Designing a minibinder against a Sphingomonas DUF3489 protein

Target, a DUF3489 domain-containing protein from Sphingomonas, possibly a single domain of it: MTKGKANKRQASAKQPSTKDTALEMLRRDGGATLDEIVEATGWLRHSARAAFTGLRKKGFTIDKRKVDGATRYSIRAEPVA

Starting binder, 88 residues: SNEEAAFEQRVKSLEEYIRNFLKNPKMVKSEEGMLAVVSYFAEQIALNPKLKEVAKEILRKNFSPKKAEKYIKEMEEQLKEVLEELEN

Backbone model:
């Protein structure tokens, strides 16, 4: 990485974004809980829910399942390229 | 009363959130920004259902009728998600 410093305003495309982190977690076999997403991204809870809605509007199908009293979110389908 | 004071503080929190949001024109025009606003409002309504009509009034005062109704619909969808998450 020769660019030196992160530019806060640009959310560099070369760094894994918090959105990319959330996508990776939602793609895992077990998906993720809201708390796991919040912890990994640093988002507020309502911001994480807003992000899920944003993904759905882009064509993702995000499923919910209760496992041991916790809701786990998983990507079931992704938008067609 | 304590209940009235708590309610008014939550109303103030909704008003402050959208006021701060509206100060940033880029956020106002972004879908992500508005989804964050309506998700915050939904979270607050889940904690105190009396806030629902107040939240609708705030959206109607700050946006055109077409946008306000769109955002109210999105807020209600977010509220459904929050309430489902809270159920056993």
């Amino acid at each position: 990485m020769t660019k030196g410093k992160a530019n806060k305003r640009q959310a560099s495309a070369k760094q894994p974004s918090t959105k990319d982190t959330a996508l990776e977690m939602l793609r895992r076999d077990g998906g993720a809980t809201l708390d796991e997403i919040v912890e990994a991204t640093g988002w507020l809870r309502h911001s994480a829910r807003a992000a899920f809605t944003g993904l759905r509007k882009k064509g993702f199908t995000i499923d919910k399942r209760k496992v041991d009293g916790a809701t786990r979110y998983s990507i079931r389908a992704e938008p067609v390229a | 009363s304590n209940e009235e004071a708590a309610f008014e503080q939550r109303v103030k929190s909704l008003e402050e959130y959208i006021r701060n949001f509206l100060k940033n024109p880029k956020m106002v025009k972004s879908e992500e920004g508005m989804l964050a606003v309506v998700s915050y409002f939904a979270e607050q309504i889940a904690l105190n259902p009396k806030l629902k009509e107040v939240a609708k009034e705030i959206l109607r005062k700050n946006f055109s009728p077409k946008k306000a109704e769109k955002y109210i619909k999105e807020m209600e969808e977010q509220l459904k998600e929050v309430l489902e998450e809270l159920e056993n």

The target site is a helical surface carrying R45, H46, S47, R49, A50, T53 and K57, beside strands bearing K64, K66, A70 and T71. The binder faces it mainly with helices 3 and 5. All structures and binding outcomes here are computer predictions, not measurements. Each mutant is built on the current lead, the best design so far, and compared with it.

1. Problem: Y40, in binder helix 3, rests against the target's H46. Is there a predicted binding penalty from Y40→T?

Solution: Yes, a large one, and the mutant cannot be placed reliably on the target. Threonine is probably too short to replace a ring lying against histidine. The starting design remains the current lead.

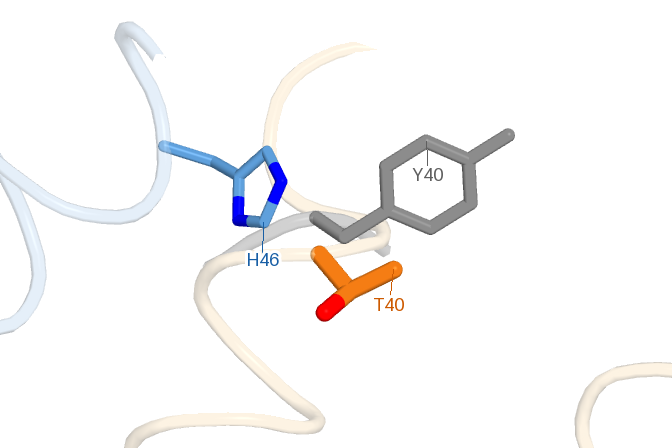
Y40→T near the target's H46, with the old side chain gray, the new one orange and target residues blue. Throughout, dashed lines are the polar contacts of just the one model drawn; the text follows the consensus of the predictions, so the two can differ.

2. Problem: E85, in binder helix 5, forms salt bridges with the target's R45 and R49. Where does E85→L land relative to the current lead?

Solution: Below it in predicted binding, with no dependable bound arrangement. Leucine cannot pair with arginine, so those positive charges likely lose a useful partner. E85 stays.

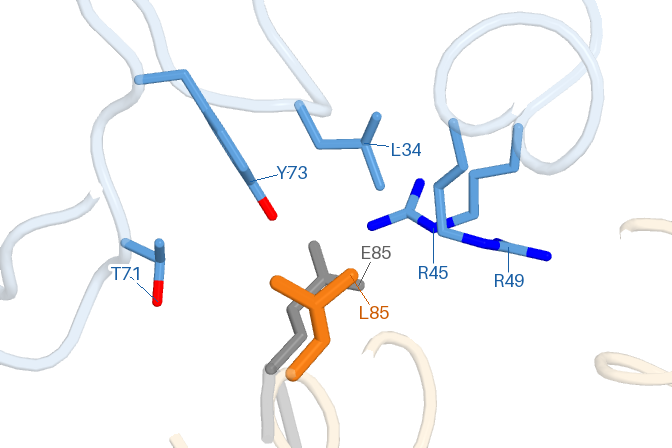
E85→L with the target's L34, R45, R49, T71 and Y73.

3. Problem: E87, at the end of binder helix 5, only grazes the target's K66. If we introduce E87→A, does predicted binding go down?

Solution: No, it holds steady. Alanine also grazes K66, and the binder's E43 gains a hydrogen bond to the backbone of target H46. The charge at 87 seems to contribute little, and the mutation is not kept.

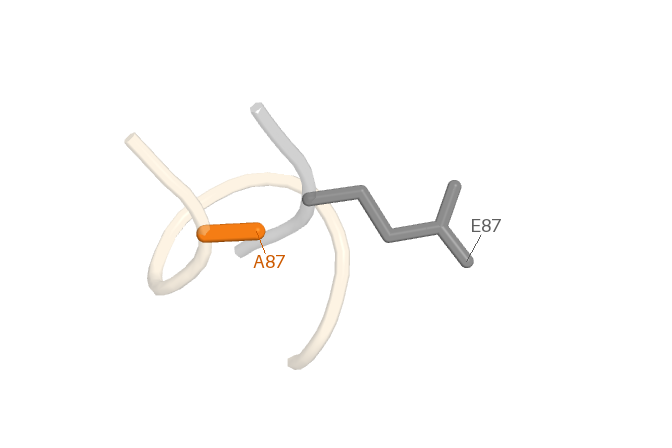
E87→A, with no target residue close enough to draw.

4. Problem: The binder's last residue, N88, lies beyond helix 5 and brushes the target's K66. With N88→Q, is modelled binding tightened or loosened?

Solution: Tightened, by the look of it. Glutamine offers the same amide on a longer arm, but it too only brushes K66 here, so the contacts do not explain the gain. This mutant becomes the current lead.

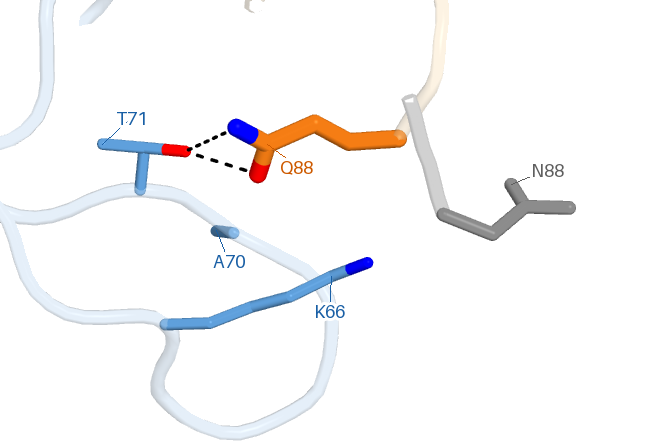
N88→Q with the target's K66, A70 and T71.

5. Problem: E31, in binder helix 3, lies against the target's K57 in the starting design. Does E31→F compromise predicted binding?

Solution: Yes, severely, and the model finds no convincing complex. An acid suits the surroundings of a lysine, whereas a bulky, uncharged ring may crowd the site or remove a helpful attraction. E31 stays.

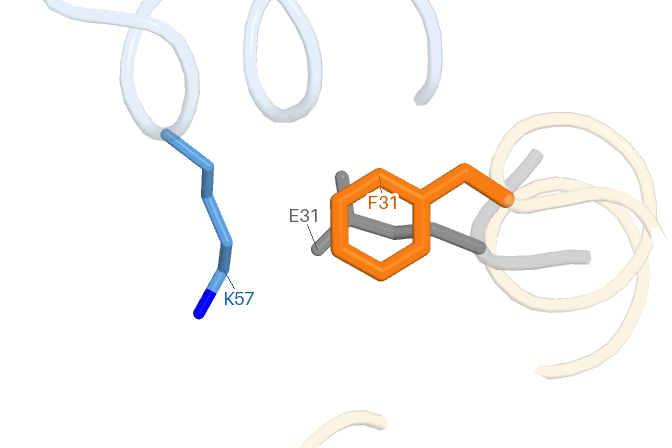
E31→F with the target's K57.

6. Problem: Return to the binder's Y40, against target H46. Is there any predicted penalty from Y40→F?

Solution: None, and no bonus either. Phenylalanine still leans on H46. Elsewhere, the binder's Y17, in helix 1, gains packing and a hydrogen bond with H46, and its E32 pairs with target K58. Taken with the threonine result, this suggests that the ring matters and the hydroxyl is dispensable. The current lead keeps Y40.

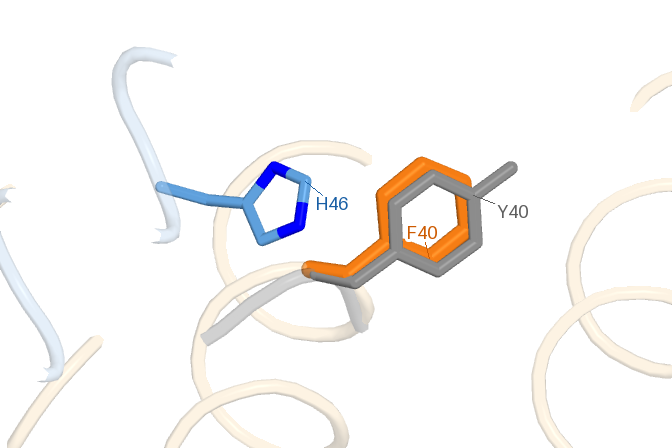
Y40→F with the target's H46.

7. Problem: E74, in binder helix 5, makes a salt bridge with the target's K57. Where does E74→D place the design?

Solution: Below the current lead in predicted binding. Yet the salt bridge survives, and the binder's Y17 gains packing and a hydrogen bond with target H46, so the contacts do not account for the drop. Aspartate's poorer fit to a helix is one possible cause. E74 stays.

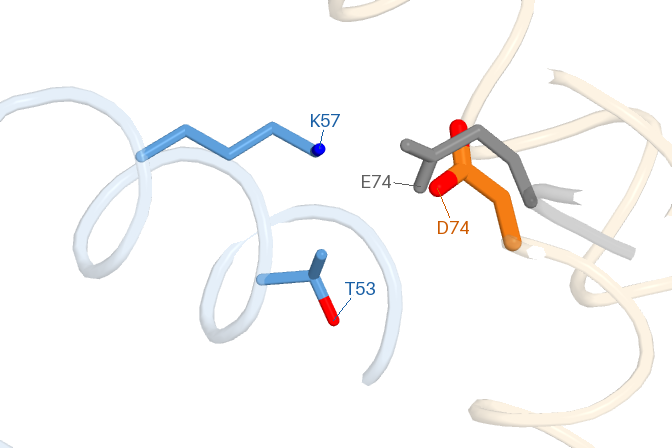
E74→D with the target's T53 and K57.

8. Problem: L35, in binder helix 3, sits on the target's A50 and T53. If we introduce L35→G, is binding expected to fall?

Solution: Yes, sharply, and no trustworthy docked structure emerges. Glycine removes the hydrophobic side chain covering these small residues and can also destabilize a helix. Either effect could contribute, and L35 stays.

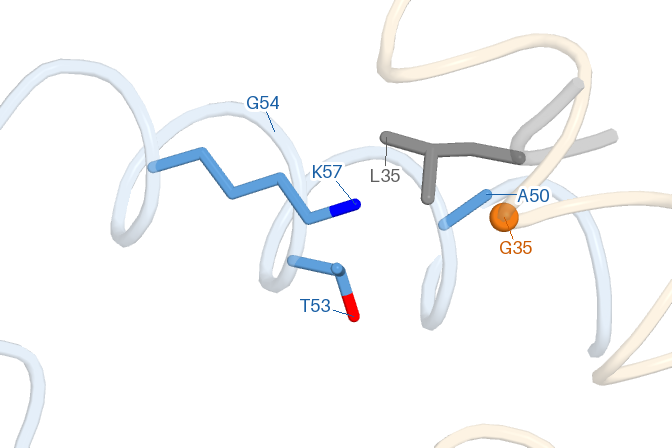
L35→G with the target's A50, T53, G54 and K57.

9. Problem: Consider again the binder's E74, paired with target K57. Does E74→I tighten or loosen predicted binding?

Solution: Seemingly neither. Isoleucine gives up the salt bridge and only skims target T53 and K57, while the binder's Y17 again gains its contacts with H46. The bridge thus appears optional, and aspartate's penalty may reflect something particular to a short, charged side chain in this helix. The current lead is unchanged.

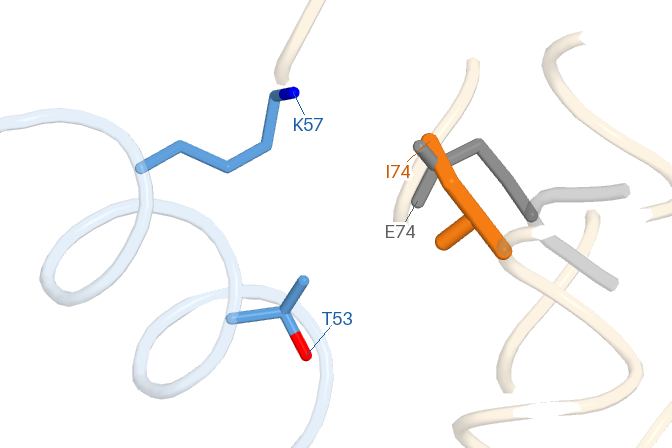
E74→I with the target's T53 and K57.

10. Problem: S39, in binder helix 3, nestles against the target's H46 and A50. Does S39→A compromise modelled binding?

Solution: It does not; it strengthens it. Alanine keeps the contact with H46, though not with A50. The binder's E43 gains packing against target R49, and Y17 picks up the H46 contacts also seen in mutants that did not improve. Alanine plausibly helps by favoring the helix and removing a hydroxyl from a snug spot. This mutant becomes the current lead.

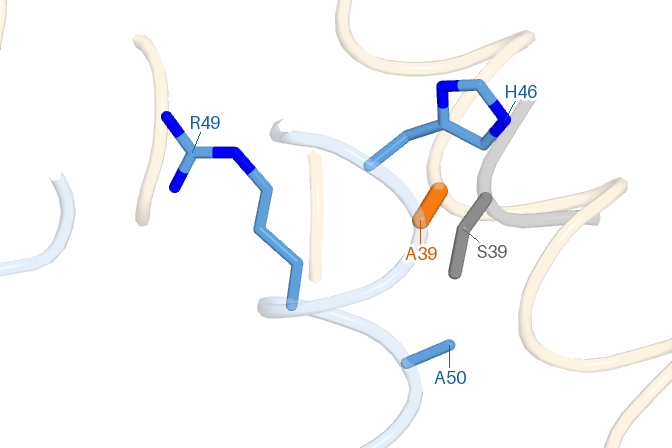
S39→A with the target's H46, R49 and A50.

11. Problem: The binder's Y40 still rests on target H46. Does Y40→V carry a predicted penalty?

Solution: Yes, a heavy one, with the bound position left uncertain. Valine is hydrophobic but shaped like threonine, and both fare badly where phenylalanine is tolerated. The position seems to need a large ring, although the poor helix propensity of these branched residues may also count. Y40 stays.

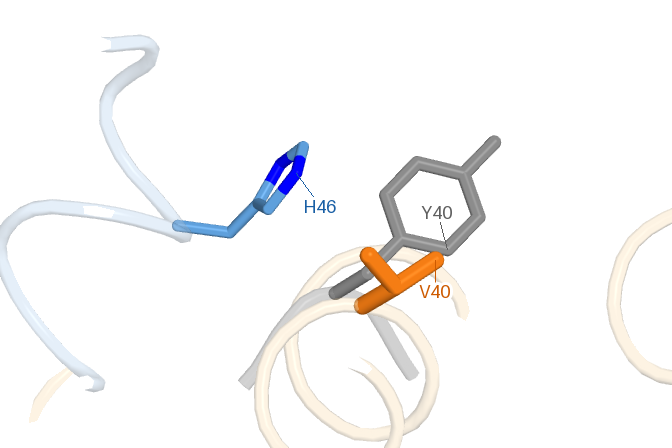
Y40→V with the target's H46.

12. Problem: A36, in binder helix 3, makes only glancing contact with the target's H46 and A50. Where does A36→E land relative to the current lead?

Solution: Above it in predicted binding. Glutamate hydrogen-bonds to target H46 and S47 and packs against S47, while the binder's A39 settles onto A50. Binder Y17 and E43 lose their packing on H46 and R49, respectively, and E81 loses a salt bridge to target R56. Reaching polar groups that alanine cannot use apparently outweighs these losses. This mutant becomes the current lead.

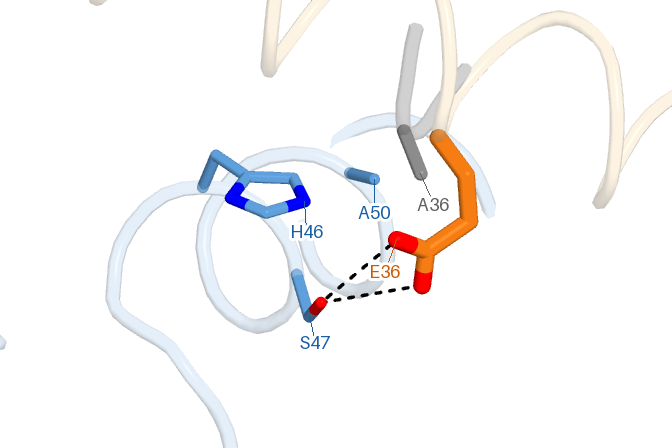
A36→E with the target's H46, S47 and A50.

13. Problem: E43, in binder helix 3, lies against the target's H46 and forms a salt bridge with R49. If we introduce E43→D, does predicted binding go down?

Solution: Yes, it drops. Aspartate keeps the bridge to R49, and the binder's E81 regains its bridge to R56, but position 43 no longer packs against H46. Glutamate's extra carbon probably lets it serve both neighbors at once. E43 stays.

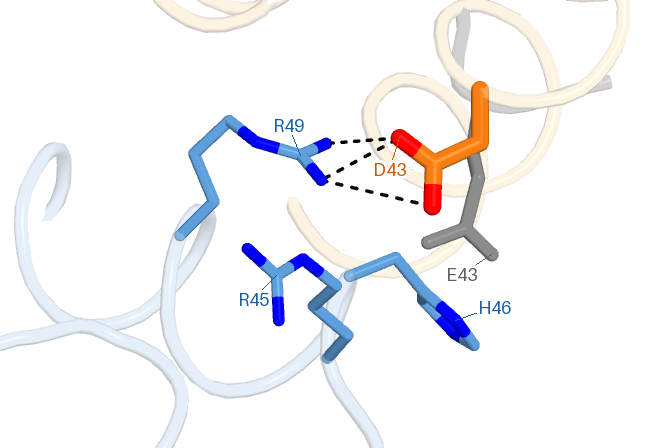
E43→D with the target's R45, H46 and R49.

14. Problem: In the current lead, the binder's E87 still just grazes target K66. In this new setting, does E87→A tighten or loosen modelled binding?

Solution: Neither, it seems. Alanine keeps the same faint contact. Agreement across both backgrounds suggests that an acid near a lysine adds little unless the two actually pair. The mutation is not kept.

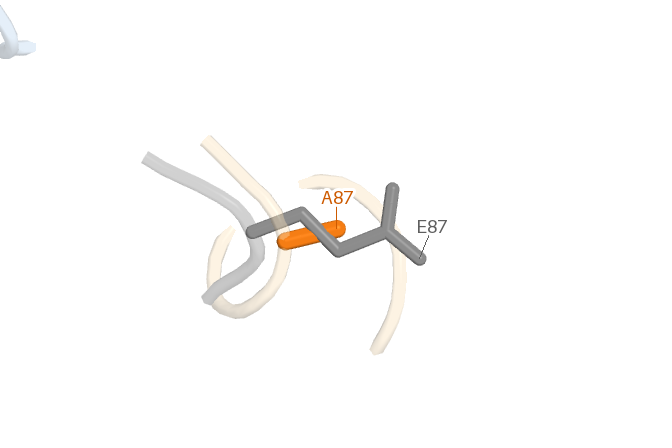
E87→A, with no target residue near enough to show.

15. Problem: Q9, in binder helix 1, has no lasting contact with the target. Does Q9→I compromise predicted binding?

Solution: No, it is intact. Isoleucine does not engage the target either. The binder's Q88 loses a hydrogen bond to target T71 at no evident cost, hinting that this bond is minor. Q9 stays.

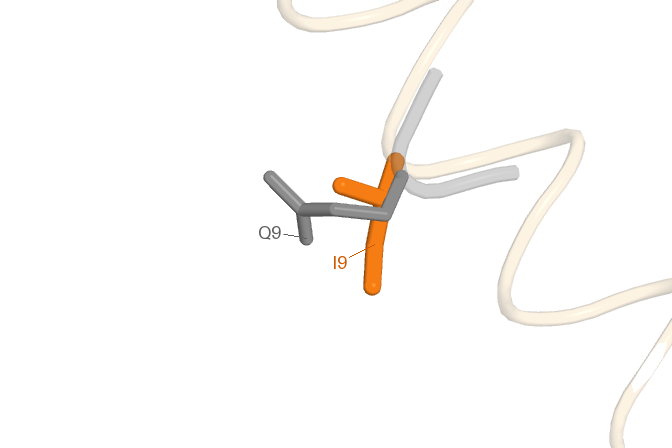
Q9→I, with no target residue within drawing range.

16. Problem: A6, also in binder helix 1, makes no steady contact with the target. Any predicted penalty from A6→L?

Solution: None, nor any gain. Leucine likewise finds no partner on the target, so its added hydrophobic surface presumably has nothing to cover there. A6 stays.

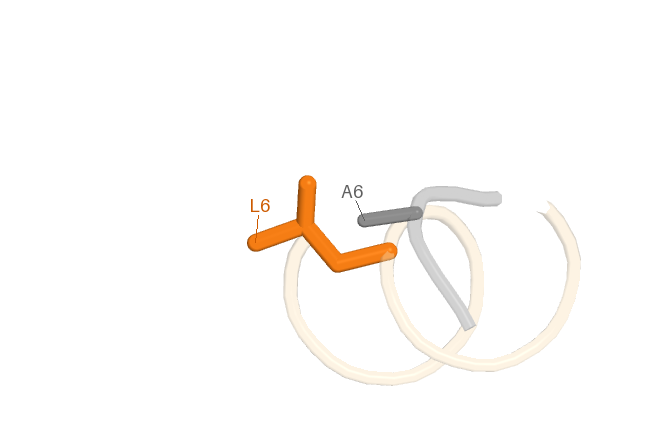
A6→L, with no target residue close enough to draw.

17. Problem: S13, in binder helix 1, has no consistent partner on the target. Where does S13→A stand against the current lead?

Solution: On par in predicted binding. Alanine also stays clear of the target, while the binder's Q88 loses its packing on K66 and its hydrogen bond to T71. The same swap helps at position 39, probably because that residue sits in the interface. S13 stays.

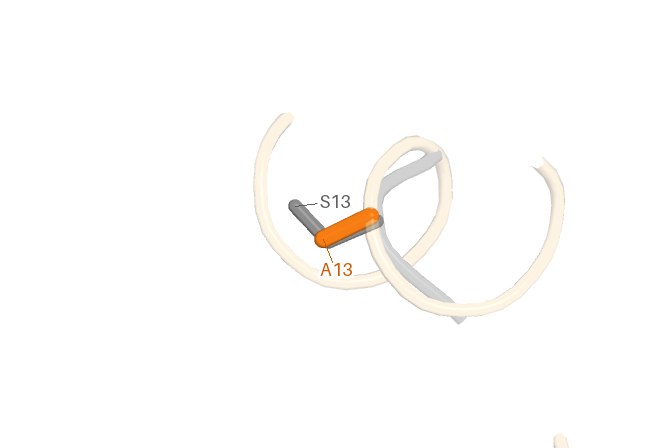
S13→A, with no target residue near enough to show.

18. Problem: In the current lead, the binder's terminal Q88 lies against target K66 and A70 and hydrogen-bonds to T71. If we introduce Q88→V, is binding expected to fall?

Solution: No, it holds about level, although valine keeps no steady contact with the target. Chain ends are often mobile, which may explain why these contacts are worth so little. Q88 stays.

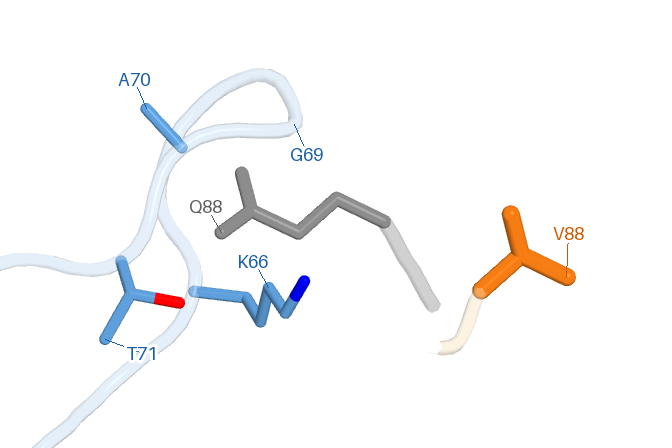
Q88→V with the target's K66, G69, A70 and T71.

19. Problem: Take the same binder Q88, against target K66, A70 and T71. With Q88→M, is predicted binding tightened or loosened?

Solution: Seemingly neither. Methionine only brushes target K66 and G69, and the hydrogen bond is gone. As with valine, the amide appears unnecessary in this background, leaving glutamine's earlier advantage over asparagine unexplained. The current lead is unchanged.

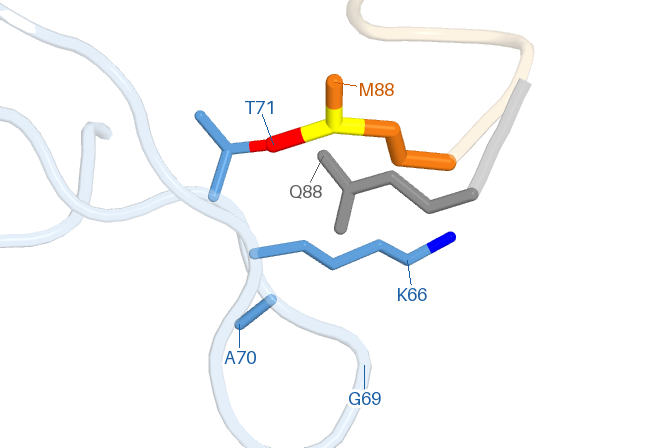
Q88→M with the target's K66, G69, A70 and T71.

The best design overall is mutant 12, which carries N88→Q, S39→A and A36→E. Its predicted binding is far better than that of the starting design, and its interface is modelled with confidence.

Final binder: SNEEAAFEQRVKSLEEYIRNFLKNPKMVKSEEGMLEVVAYFAEQIALNPKLKEVAKEILRKNFSPKKAEKYIKEMEEQLKEVLEELEQ

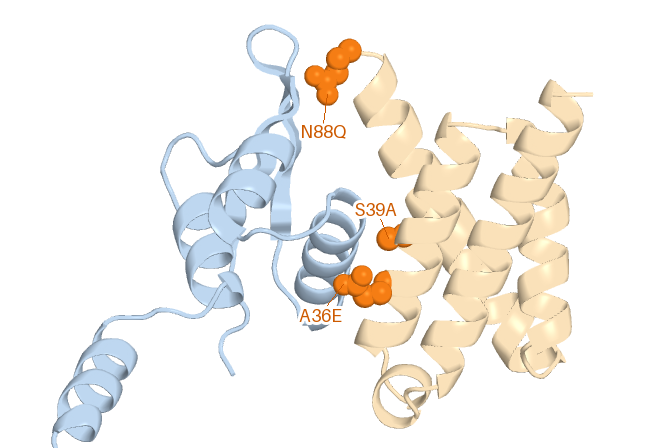
The final complex, with the target pale blue, the binder pale orange and the side chains changed from the start as orange spheres.

What does this target want from a binder? The predictions favor a helix 3 fitted closely around target H46. That means an aromatic ring at binder position 40, alanine in preference to serine at 39, a glutamate at 36 reaching H46 and S47, and a glutamate at 43 long enough to touch H46 while pairing with R49. The hydrophobic L35 should cover target A50 and T53.

On helix 5, they favor an acid at 85 facing target R45 and R49. The final model also has binder Q78 hydrogen-bonded to T53, V82 against R49, and E81 and E84 paired with K64, as well as Y17 from helix 1 hydrogen-bonded to H46, but none of these is tested by mutation. Position 74 accepts glutamate or isoleucine, and positions 6, 9, 13 and 87 tolerate the changes tried. At 88, glutamine is preferred to asparagine, though valine and methionine do about as well as glutamine in the final background.

The predictions disfavor small branched residues at 40, glycine at 35, phenylalanine at 31, leucine at 85, and shortening glutamate to aspartate at 43 or 74. Negative charge appears to suit this basic surface, provided the side chain carrying it has the right reach and fit.